User: An arginine on one helix of the biofilm development protein YmgB/AriR sits among leucines and acidic residues, and this nanobody is modelled against that patch.

Target sequence: MSQINSVELGGSRFNSTVYISESDVIQDIKIELASSGRLVNNKAIMIKLLERLETEKDVVQSDIFRNALEHVVYRTPDDLI

Starting nanobody: QVQLQESGGGSVQAGGSLRLSCVASGSNISLILADWYRQAPGKQRELVAGISLGGSTQYGDFVKGRFTISRDNAKNTVYLQMDSLKPEDTAVYYCAALIMDEDGNYYYYWGHGTQVTVSS

The predicted pose of the binder on its target:
């Protein structure tokens, strides 16, 4: 089993539509969940990332979402899901 | 324990083809998302292709229709068909997957990699 960190891919562009790092997309999803009164946990974040991945056409953004997904799964005990 | 094992790598002449396989071993598991990455020496890892449980696919721009990702859920296997190979495709290819186990817990696993070498 290996771990590979993502790299920063570029500058800021549109708010929640274009991300430069996995931590930015995770933070945006946490804010979205909290603002809607939803529980902020790794399963909810994972589900949001999978939803975004289903329709994302930009490979750079898709890779950022995949890296975010790996971080969310790796860093949290799995009994919260 | 879930393990991902890649196979099918090797050496091929430019213009040739290879088919990579990634088998996820484990009882009662689901591959939620399965991906191929590659990394050449001194370069950053880059996404080659990904496939979701529902069959939705994504490809790196450099693929340009030359590679096809597919999956066989009955065998917990993901494939990468690589056609029209170029020397710049030379890299170690890694399988990575988001897997749900029988208890409903989610894990992200990486394989150990398989070498692909394309000669001019």
């Amino acid at each position: 089993m290996s771990q590979i960190n993502s790299v920063e891919l570029g500058g800021s562009r549109f708010n929640s539509t274009v991300y430069i790092s996995e931590s930015d997309v995770i933070q945006d999803i946490k804010i979205e969940l909290a603002s809607s009164g939803r529980l902020v946990n790794n399963k909810a974040i994972m589900i949001k990332l999978l939803e975004r991945l289903e329709t994302e056409k930009d490979v750079v953004q898709s890779d950022i979402f995949r890296n975010a997904l790996e971080h969310v799964v790796y860093r949290t005990p799995d009994d919260l899901i | 324990q879930v393990q991902l094992q890649e196979s099918g790598g090797g050496s091929v002449q430019a213009g040739g083809s290879l088919r990579l396989s990634c088998v996820a071993s484990g009882s009662n598991i689901s591959l939620i998302l399965a991906d191929w990455y590659r990394q050449a020496p001194g370069k950053q890892r880059e996404l080659v292709a990904g496939i979701s449980l529902g069959g939705s696919t994504q490809y790196g721009d450099f693929v340009k229709g030359r590679f096809t990702i597919s999956r066989d859920n009955a065998k917990n296997t993901v494939y990468l068909q690589m056609d029209s190979l170029k020397p710049e495709d030379t890299a170690v290819y890694y399988c990575a997957a988001l897997i749900m186990d029988e208890d409903g817990n989610y894990y992200y696993y990486w394989g150990h990699g398989t070498q692909v070498t394309v000669s001019s």

How do they fit together?

Expert: That residue, target Arg66, forms a salt bridge with binder Asp35 and a hydrogen bond with binder Gln58. Binder Ile32 and Leu98 rest on target Leu50, CDR2 lies beside target Glu54, and binder Tyr108 covers target Leu69, Glu70, Val73 and Tyr74. All structures and outcomes here are computed, and none is measured. Nanobody numbering is sequential, mutations are always in the binder, and each round is compared with the parent sequence, the best design so far.

User: What does p.Tyr59Asp/p.Asn105Lys do?

Expert: It is predicted to be harmful. Tyr59 in CDR2 only grazes target Val59, and Asn105 in CDR3 only grazes target Asp78, yet the variant has no reliable pose. Such light contacts do not explain the loss.

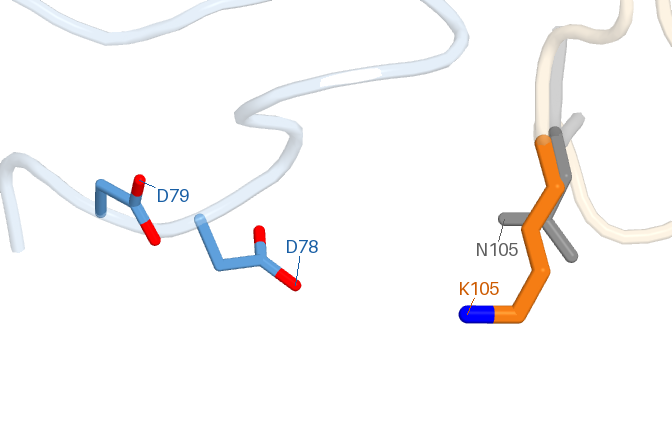
Mutation p.Asn105Lys beside target Asp78 and Asp79, with the old side chain gray, the new one orange and target residues blue. Only one of the repeated predictions is pictured each time, with dashes for its possible hydrogen bonds; the description keeps to bonds found in a majority of the models.

User: And p.Ile32Trp/p.Gln58Tyr?

Expert: This pair is expected to reduce affinity sharply, and no dependable pose emerges. In the parent sequence, CDR1's Ile32 touches target Leu50, while CDR2's Gln58 hydrogen-bonds to target Ser62, Arg66 and the backbone of Leu53 and Glu56. Tyrosine probably cannot reproduce that network, though the bulky tryptophan may also contribute.

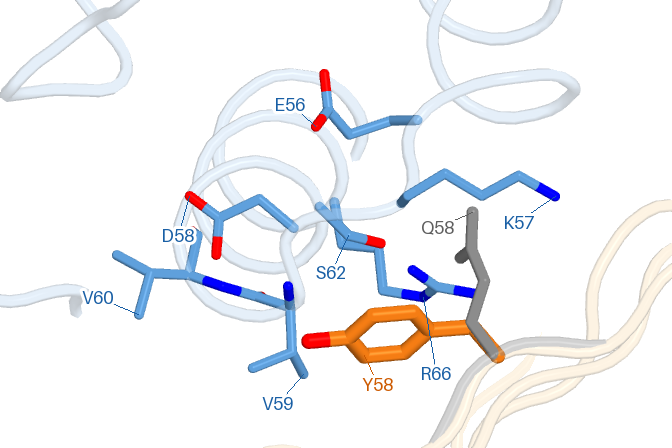
Mutation p.Gln58Tyr overlaid on the parent pose, near target Glu56, Ser62 and Arg66.

User: How does p.Asp35Leu/p.Tyr107Gly fare?

Expert: It is predicted to be very harmful, leaving the binding mode uncertain. Leucine cannot replace Asp35's salt bridge to target Arg66. That seems the likelier cause, since Tyr107 in CDR3 merely brushes target Val73 and Asp78.

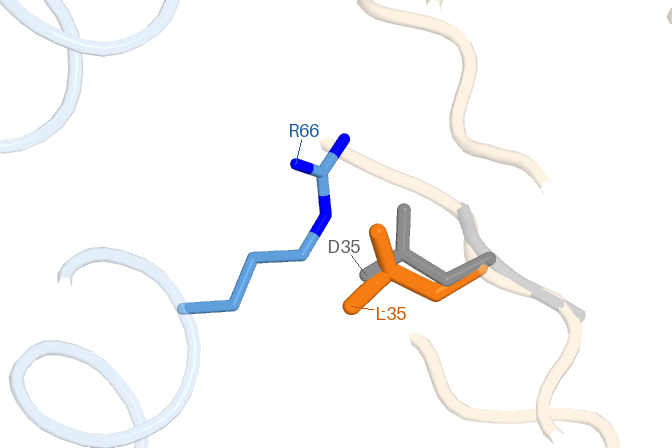
Mutation p.Asp35Leu overlaid on the parent pose, beside target Arg66.

User: What about p.Ser56Thr/p.Asn105Arg?

Expert: The pair is expected to enhance affinity and becomes the parent sequence. Ser56 in CDR2 simply rests against target Glu54, whereas Thr56 also hydrogen-bonds to it. Arg105 makes no lasting contact, and binder Gln58 loses its bond to target Ser62. Threonine's extra methyl may help orient its hydroxyl, but the two mutations cannot be credited separately.

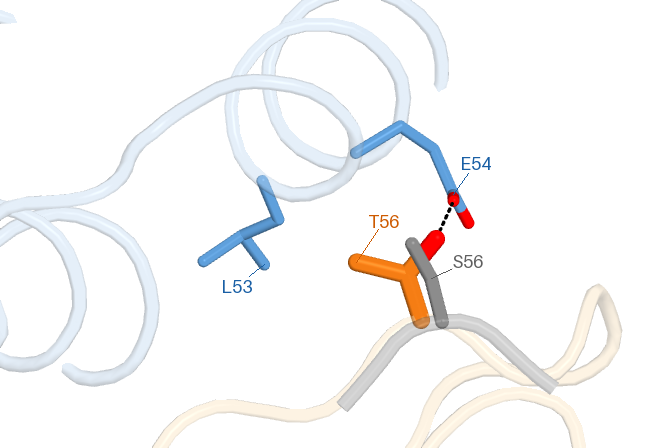
Mutation p.Ser56Thr beside target Leu53 and Glu54.

User: What happens with p.Gly50Lys/p.Tyr108Asp?

Expert: A large drop in affinity is predicted, with no trustworthy pose. Gly50 in CDR2 lies just within reach of target Arg66, so lysine would add bulk and like charge there. Tyr108 in CDR3 covers target Leu69, Glu70 and Val73, and aspartate would bring acid next to acid. Either could be responsible.

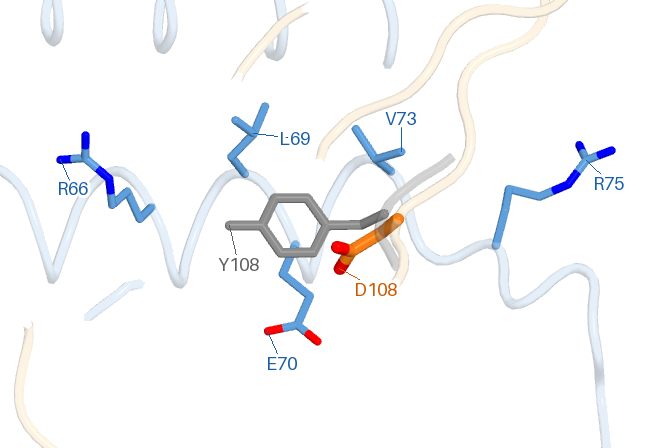
Mutation p.Tyr108Asp overlaid on the parent pose, near target Leu69, Glu70 and Val73.

User: And p.Ser52Pro/p.Gly54Thr?

Expert: These CDR2 mutations are predicted to be harmful. Proline lacks the hydroxyl of Ser52, and the hydrogen bond from that position to target Glu54 disappears. Thr54 makes one where glycine hardly touched, but binder Thr56 loses its bond and packing with the same glutamate, and Gln58 slips off target Ser62. The loop appears to give up more than it gains.

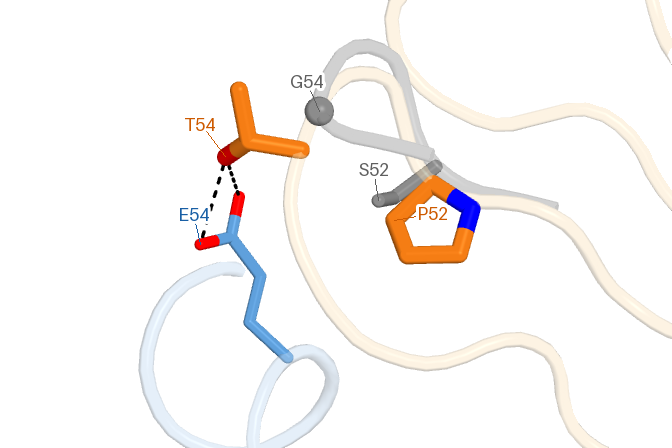
Mutations p.Ser52Pro/p.Gly54Thr beside target Glu54.

User: What is the prediction for p.Ile32Val/p.Asp35Glu?

Expert: They are expected to reduce affinity greatly, and the complex cannot be placed with confidence. Valine shortens the side chain on target Leu50, while glutamate keeps the charge facing target Arg66 but reaches one carbon farther. The salt bridge may need exact geometry, though neither mutation is isolated.

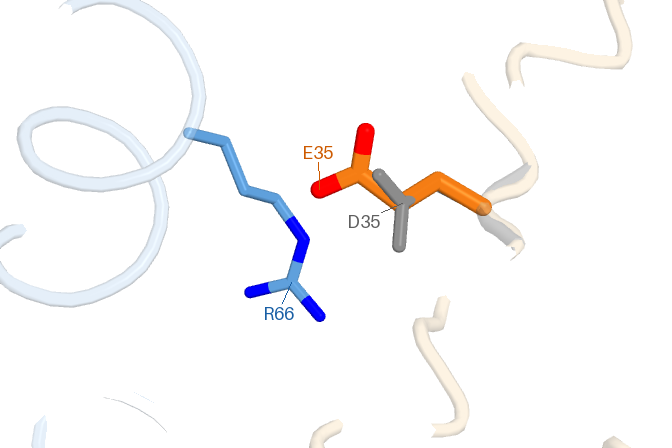
Mutation p.Asp35Glu overlaid on the parent pose, beside target Arg66.

User: How about p.Ser52Thr/p.Asp103Tyr?

Expert: This is predicted to be helpful, and both mutations join the parent sequence. Thr52 keeps serine's hydrogen bond to target Glu54 and adds packing against it and target Leu53. Binder Gly54 also gains a backbone hydrogen bond to the glutamate. Position 103 in CDR3 has no steady contact before or after, so the visible gains point to threonine without proving it responsible.

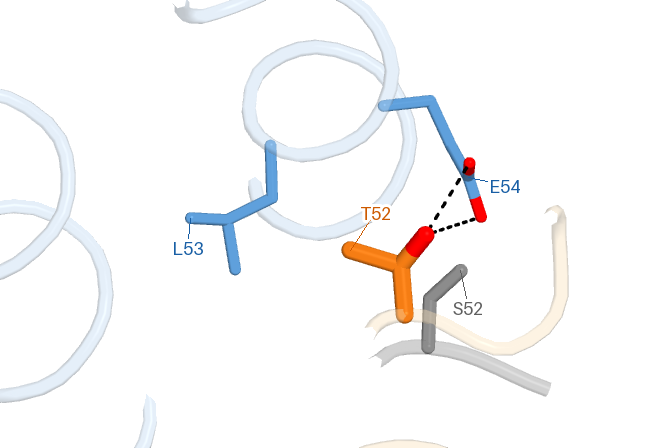
Mutation p.Ser52Thr beside target Leu53 and Glu54.

User: What does p.Leu33Val/p.Leu98Pro do?

Expert: It is predicted to be strongly harmful. Leu33 in CDR1 lies against target Leu53 and Arg66, but valine meets Leu50 instead. Leu98 in CDR3 spans target Leu50, Leu69 and Val73, and proline keeps only Leu69. Although binder Tyr106 picks up Val73, the shorter side chains probably leave this hydrophobic surface poorly filled.

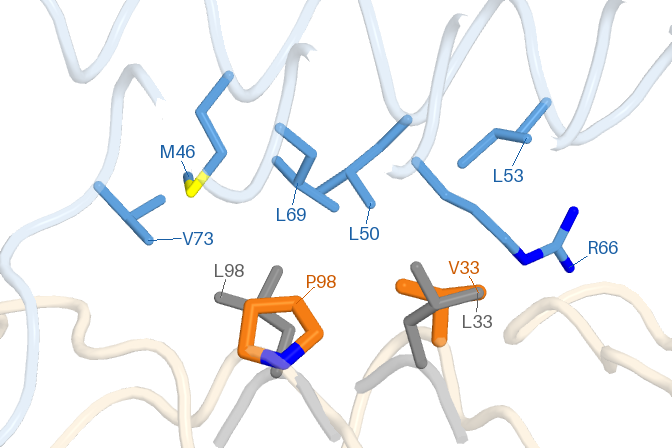
Mutations p.Leu33Val/p.Leu98Pro among target Leu50, Leu53, Arg66, Leu69 and Val73.

User: And p.Gly54Lys/p.Tyr107Gly?

Expert: The pair is predicted to be harmless, with no real gain, so the parent sequence stays. Lys54 leans on target Glu54 in place of glycine's backbone bond. Binder Thr52 loses target Leu53, Thr56 its bond to the glutamate's backbone, and Leu98 its contact with Leu69. Position 107 only skims target Val73 either way, and tolerance of glycine here points toward p.Asp35Leu as the problem in the third round.

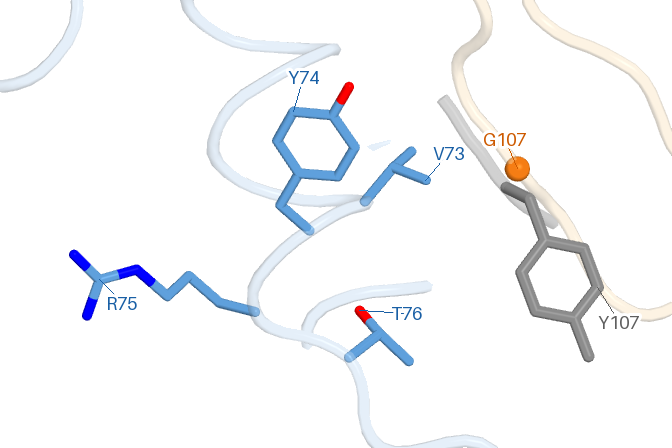
Mutation p.Tyr107Gly near target Val73 and Arg75.

User: What about p.Tyr107Gly/p.Tyr108Phe?

Expert: Affinity is expected to stay about level, and neither mutation is kept. Gly107 again just brushes target Val73. Phe108 retains the packing on target Glu70 and Val73 while losing Leu69, which suggests that tyrosine's hydroxyl is dispensable.

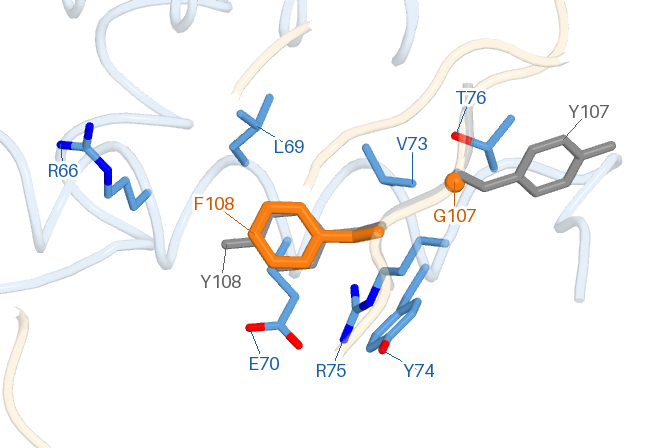
Mutations p.Tyr107Gly/p.Tyr108Phe near target Leu69, Glu70, Val73 and Arg75.

User: How does p.Asp35Gln/p.Tyr109Asn fare?

Expert: It is expected to reduce affinity severely, with no credible pose. Glutamine can hydrogen-bond but has no charge to pair with target Arg66, while Tyr109 in CDR3 has no steady contact to lose. Together with the leucine and glutamate variants, this suggests that position 35 needs both aspartate's charge and its short reach.

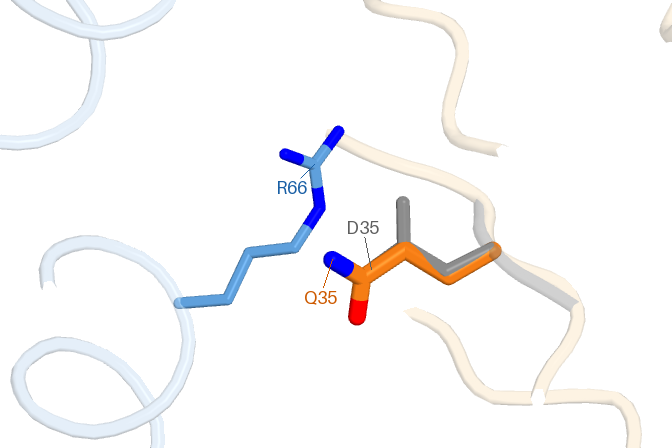
Mutation p.Asp35Gln overlaid on the parent pose, beside target Arg66.

User: And p.Tyr59Leu/p.Tyr108Asn?

Expert: The prediction is that these are harmful. Leu59 grazes target Val59 much as tyrosine does. Asn108 still meets target Glu70 and Val73, but both it and binder Leu98 lose Leu69. Thinner packing may matter, though the harmless phenylalanine also gives up that leucine, and Tyr59 could have a structural role.

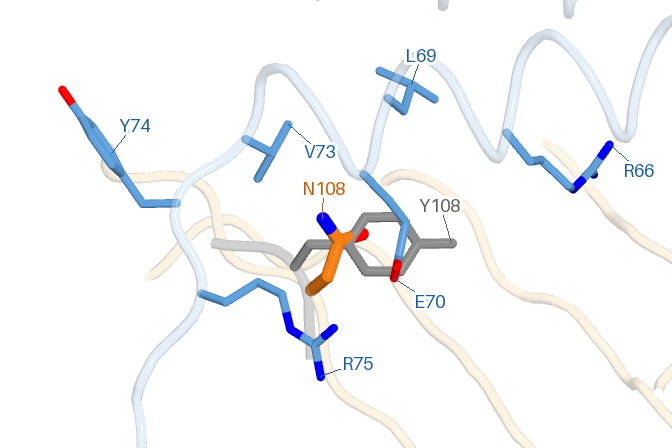
Mutation p.Tyr108Asn near target Leu69, Glu70 and Val73.

User: What happens with p.Ile32Pro/p.Tyr59Trp?

Expert: They are predicted to be very harmful. Pro32 still sits on target Leu50, Trp59 remains at the fringe of target Val59, and binder Leu98 loses target Val73. These small shifts hardly explain so large an effect; proline may strain CDR1, or tryptophan may fit the nanobody poorly.

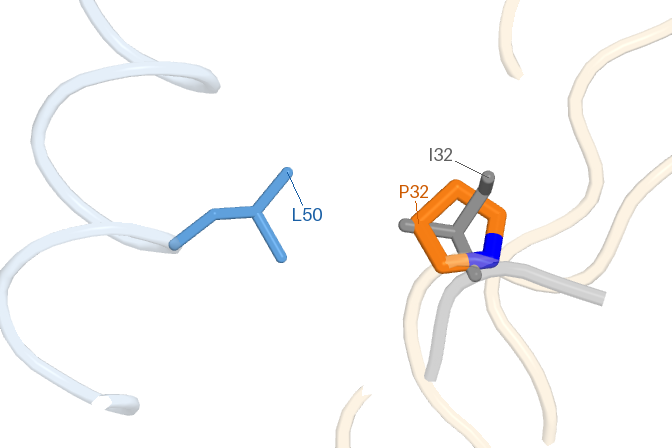
Mutation p.Ile32Pro beside target Leu50.

User: How about p.Gly50Ala/p.Tyr109Leu?

Expert: A steep fall in affinity is expected. Ala50, like glycine, scarcely touches target Arg66, and position 109 stays without steady contact. However, binder Leu33 and Asp35 lose their packing on Arg66, and Leu47 loses target Asp63, though Gln58 regains its bond to Ser62. Even one added methyl may disturb the fit around the arginine.

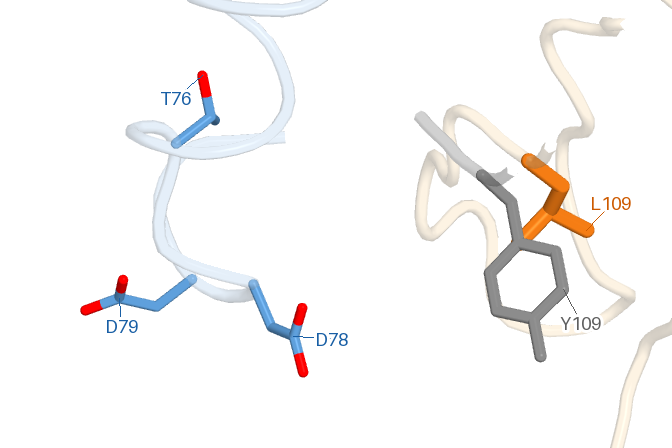
Mutation p.Tyr109Leu near target Thr76, Asp78 and Asp79.

User: What does p.Ile32Asn/p.Tyr108Lys do?

Expert: It is predicted to be harmless but no better, so it is not carried forward. Asn32 nearly lets go of target Leu50, and Lys108 trades tyrosine's packing for a salt bridge with target Glu70. Binder Tyr37 and Thr56 lose hydrogen bonds to target Asp63 and Glu54, respectively, and Leu98 loses Leu69. The new charge pair may offset these losses, or Ile32's packing may matter little.

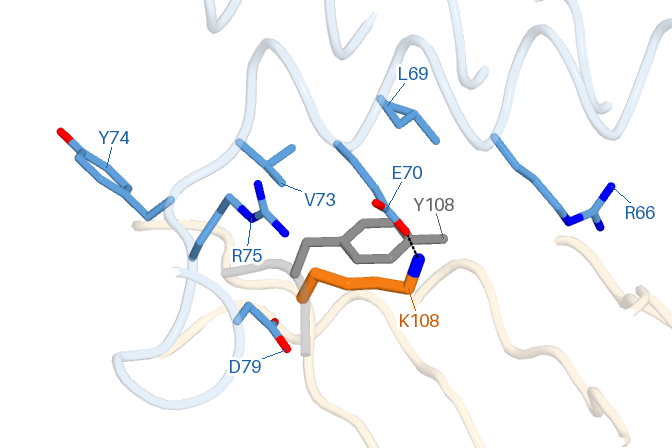
Mutation p.Tyr108Lys near target Leu69, Glu70 and Val73.

User: And p.Tyr108Lys/p.Tyr109Pro?

Expert: The predicted effect is neutral, leaving the parent sequence in place. Here Lys108 keeps the packing on target Leu69, Glu70 and Val73, adds the Glu70 salt bridge and forms a backbone-to-backbone hydrogen bond with target Tyr74. Pro109 grazes target Arg75, and binder Leu98 loses Leu69. Lysine's long, charged chain seems an adequate substitute for the ring.

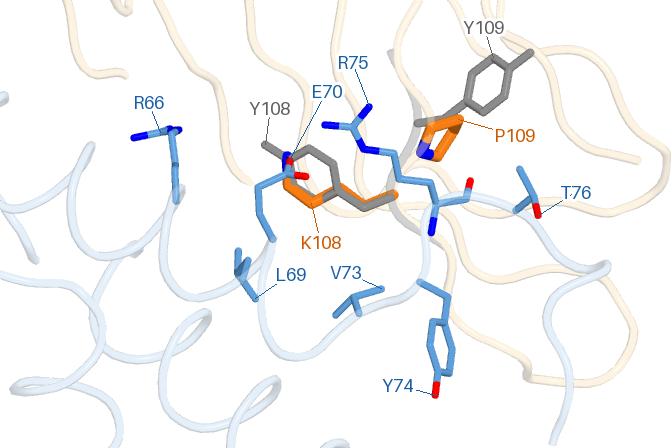
Mutations p.Tyr108Lys/p.Tyr109Pro near target Glu70, Val73, Tyr74 and Arg75.

User: What about p.Gly50Trp/p.Tyr108Gln?

Expert: This is predicted to be highly harmful, and no convincing pose forms. Glutamine removes the ring lying on target Leu69, Glu70 and Val73, while tryptophan adds great bulk beside target Arg66. Since the lysine and alanine variants at position 50 also fare poorly, crowding there is a plausible cause.

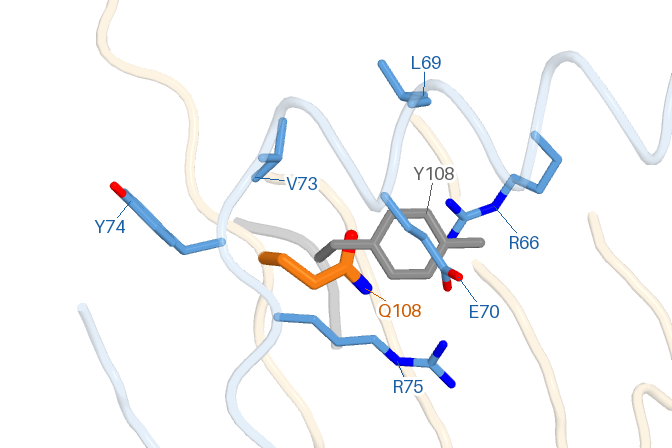
Mutation p.Tyr108Gln overlaid on the parent pose, near target Leu69, Glu70 and Val73.

User: Which design comes out best?

Expert: The one carrying p.Ser52Thr/p.Ser56Thr/p.Asp103Tyr/p.Asn105Arg. It is expected to enhance affinity greatly over the start, and its interface is modelled with confidence.

Final nanobody: QVQLQESGGGSVQAGGSLRLSCVASGSNISLILADWYRQAPGKQRELVAGITLGGTTQYGDFVKGRFTISRDNAKNTVYLQMDSLKPEDTAVYYCAALIMDEYGRYYYYWGHGTQVTVSS

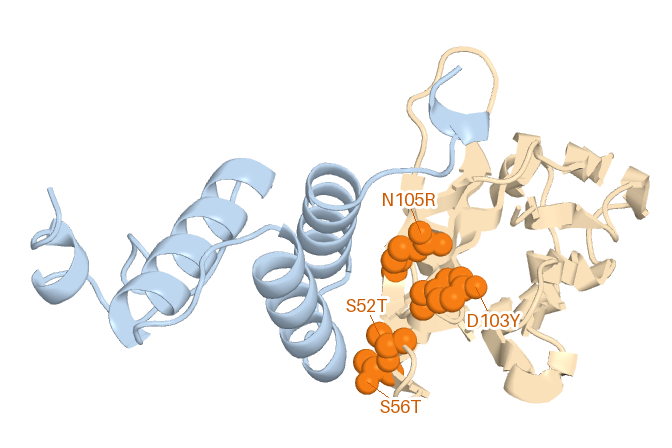
The final complex, with the target pale blue, the binder pale orange and side chains that differ from the start as orange spheres.

User: So what does this target want from a binder?

Expert: Around target Arg66, the predictions favor binder Asp35 for the salt bridge, Gln58 for hydrogen bonds, Leu33 for packing and Gly50 for room. At target Glu54, they favor threonines at binder positions 52 and 56, which combine hydrogen bonding with packing. Binder Leu98 covers target Leu50, Leu69 and Val73, and position 108 accepts an aromatic ring or a lysine facing target Glu70. Binder Tyr37, Leu47, Tyr106 and Trp110 complete the interface but go untested.

The predictions argue against replacing binder Asp35, adding any side chain at 50, shortening Leu33 and Leu98 together, or putting proline at 52 or short polar residues at 108. They also favor keeping Tyr59, although its contacts do not show why. Because the mutations come in pairs, each single-position preference remains an inference.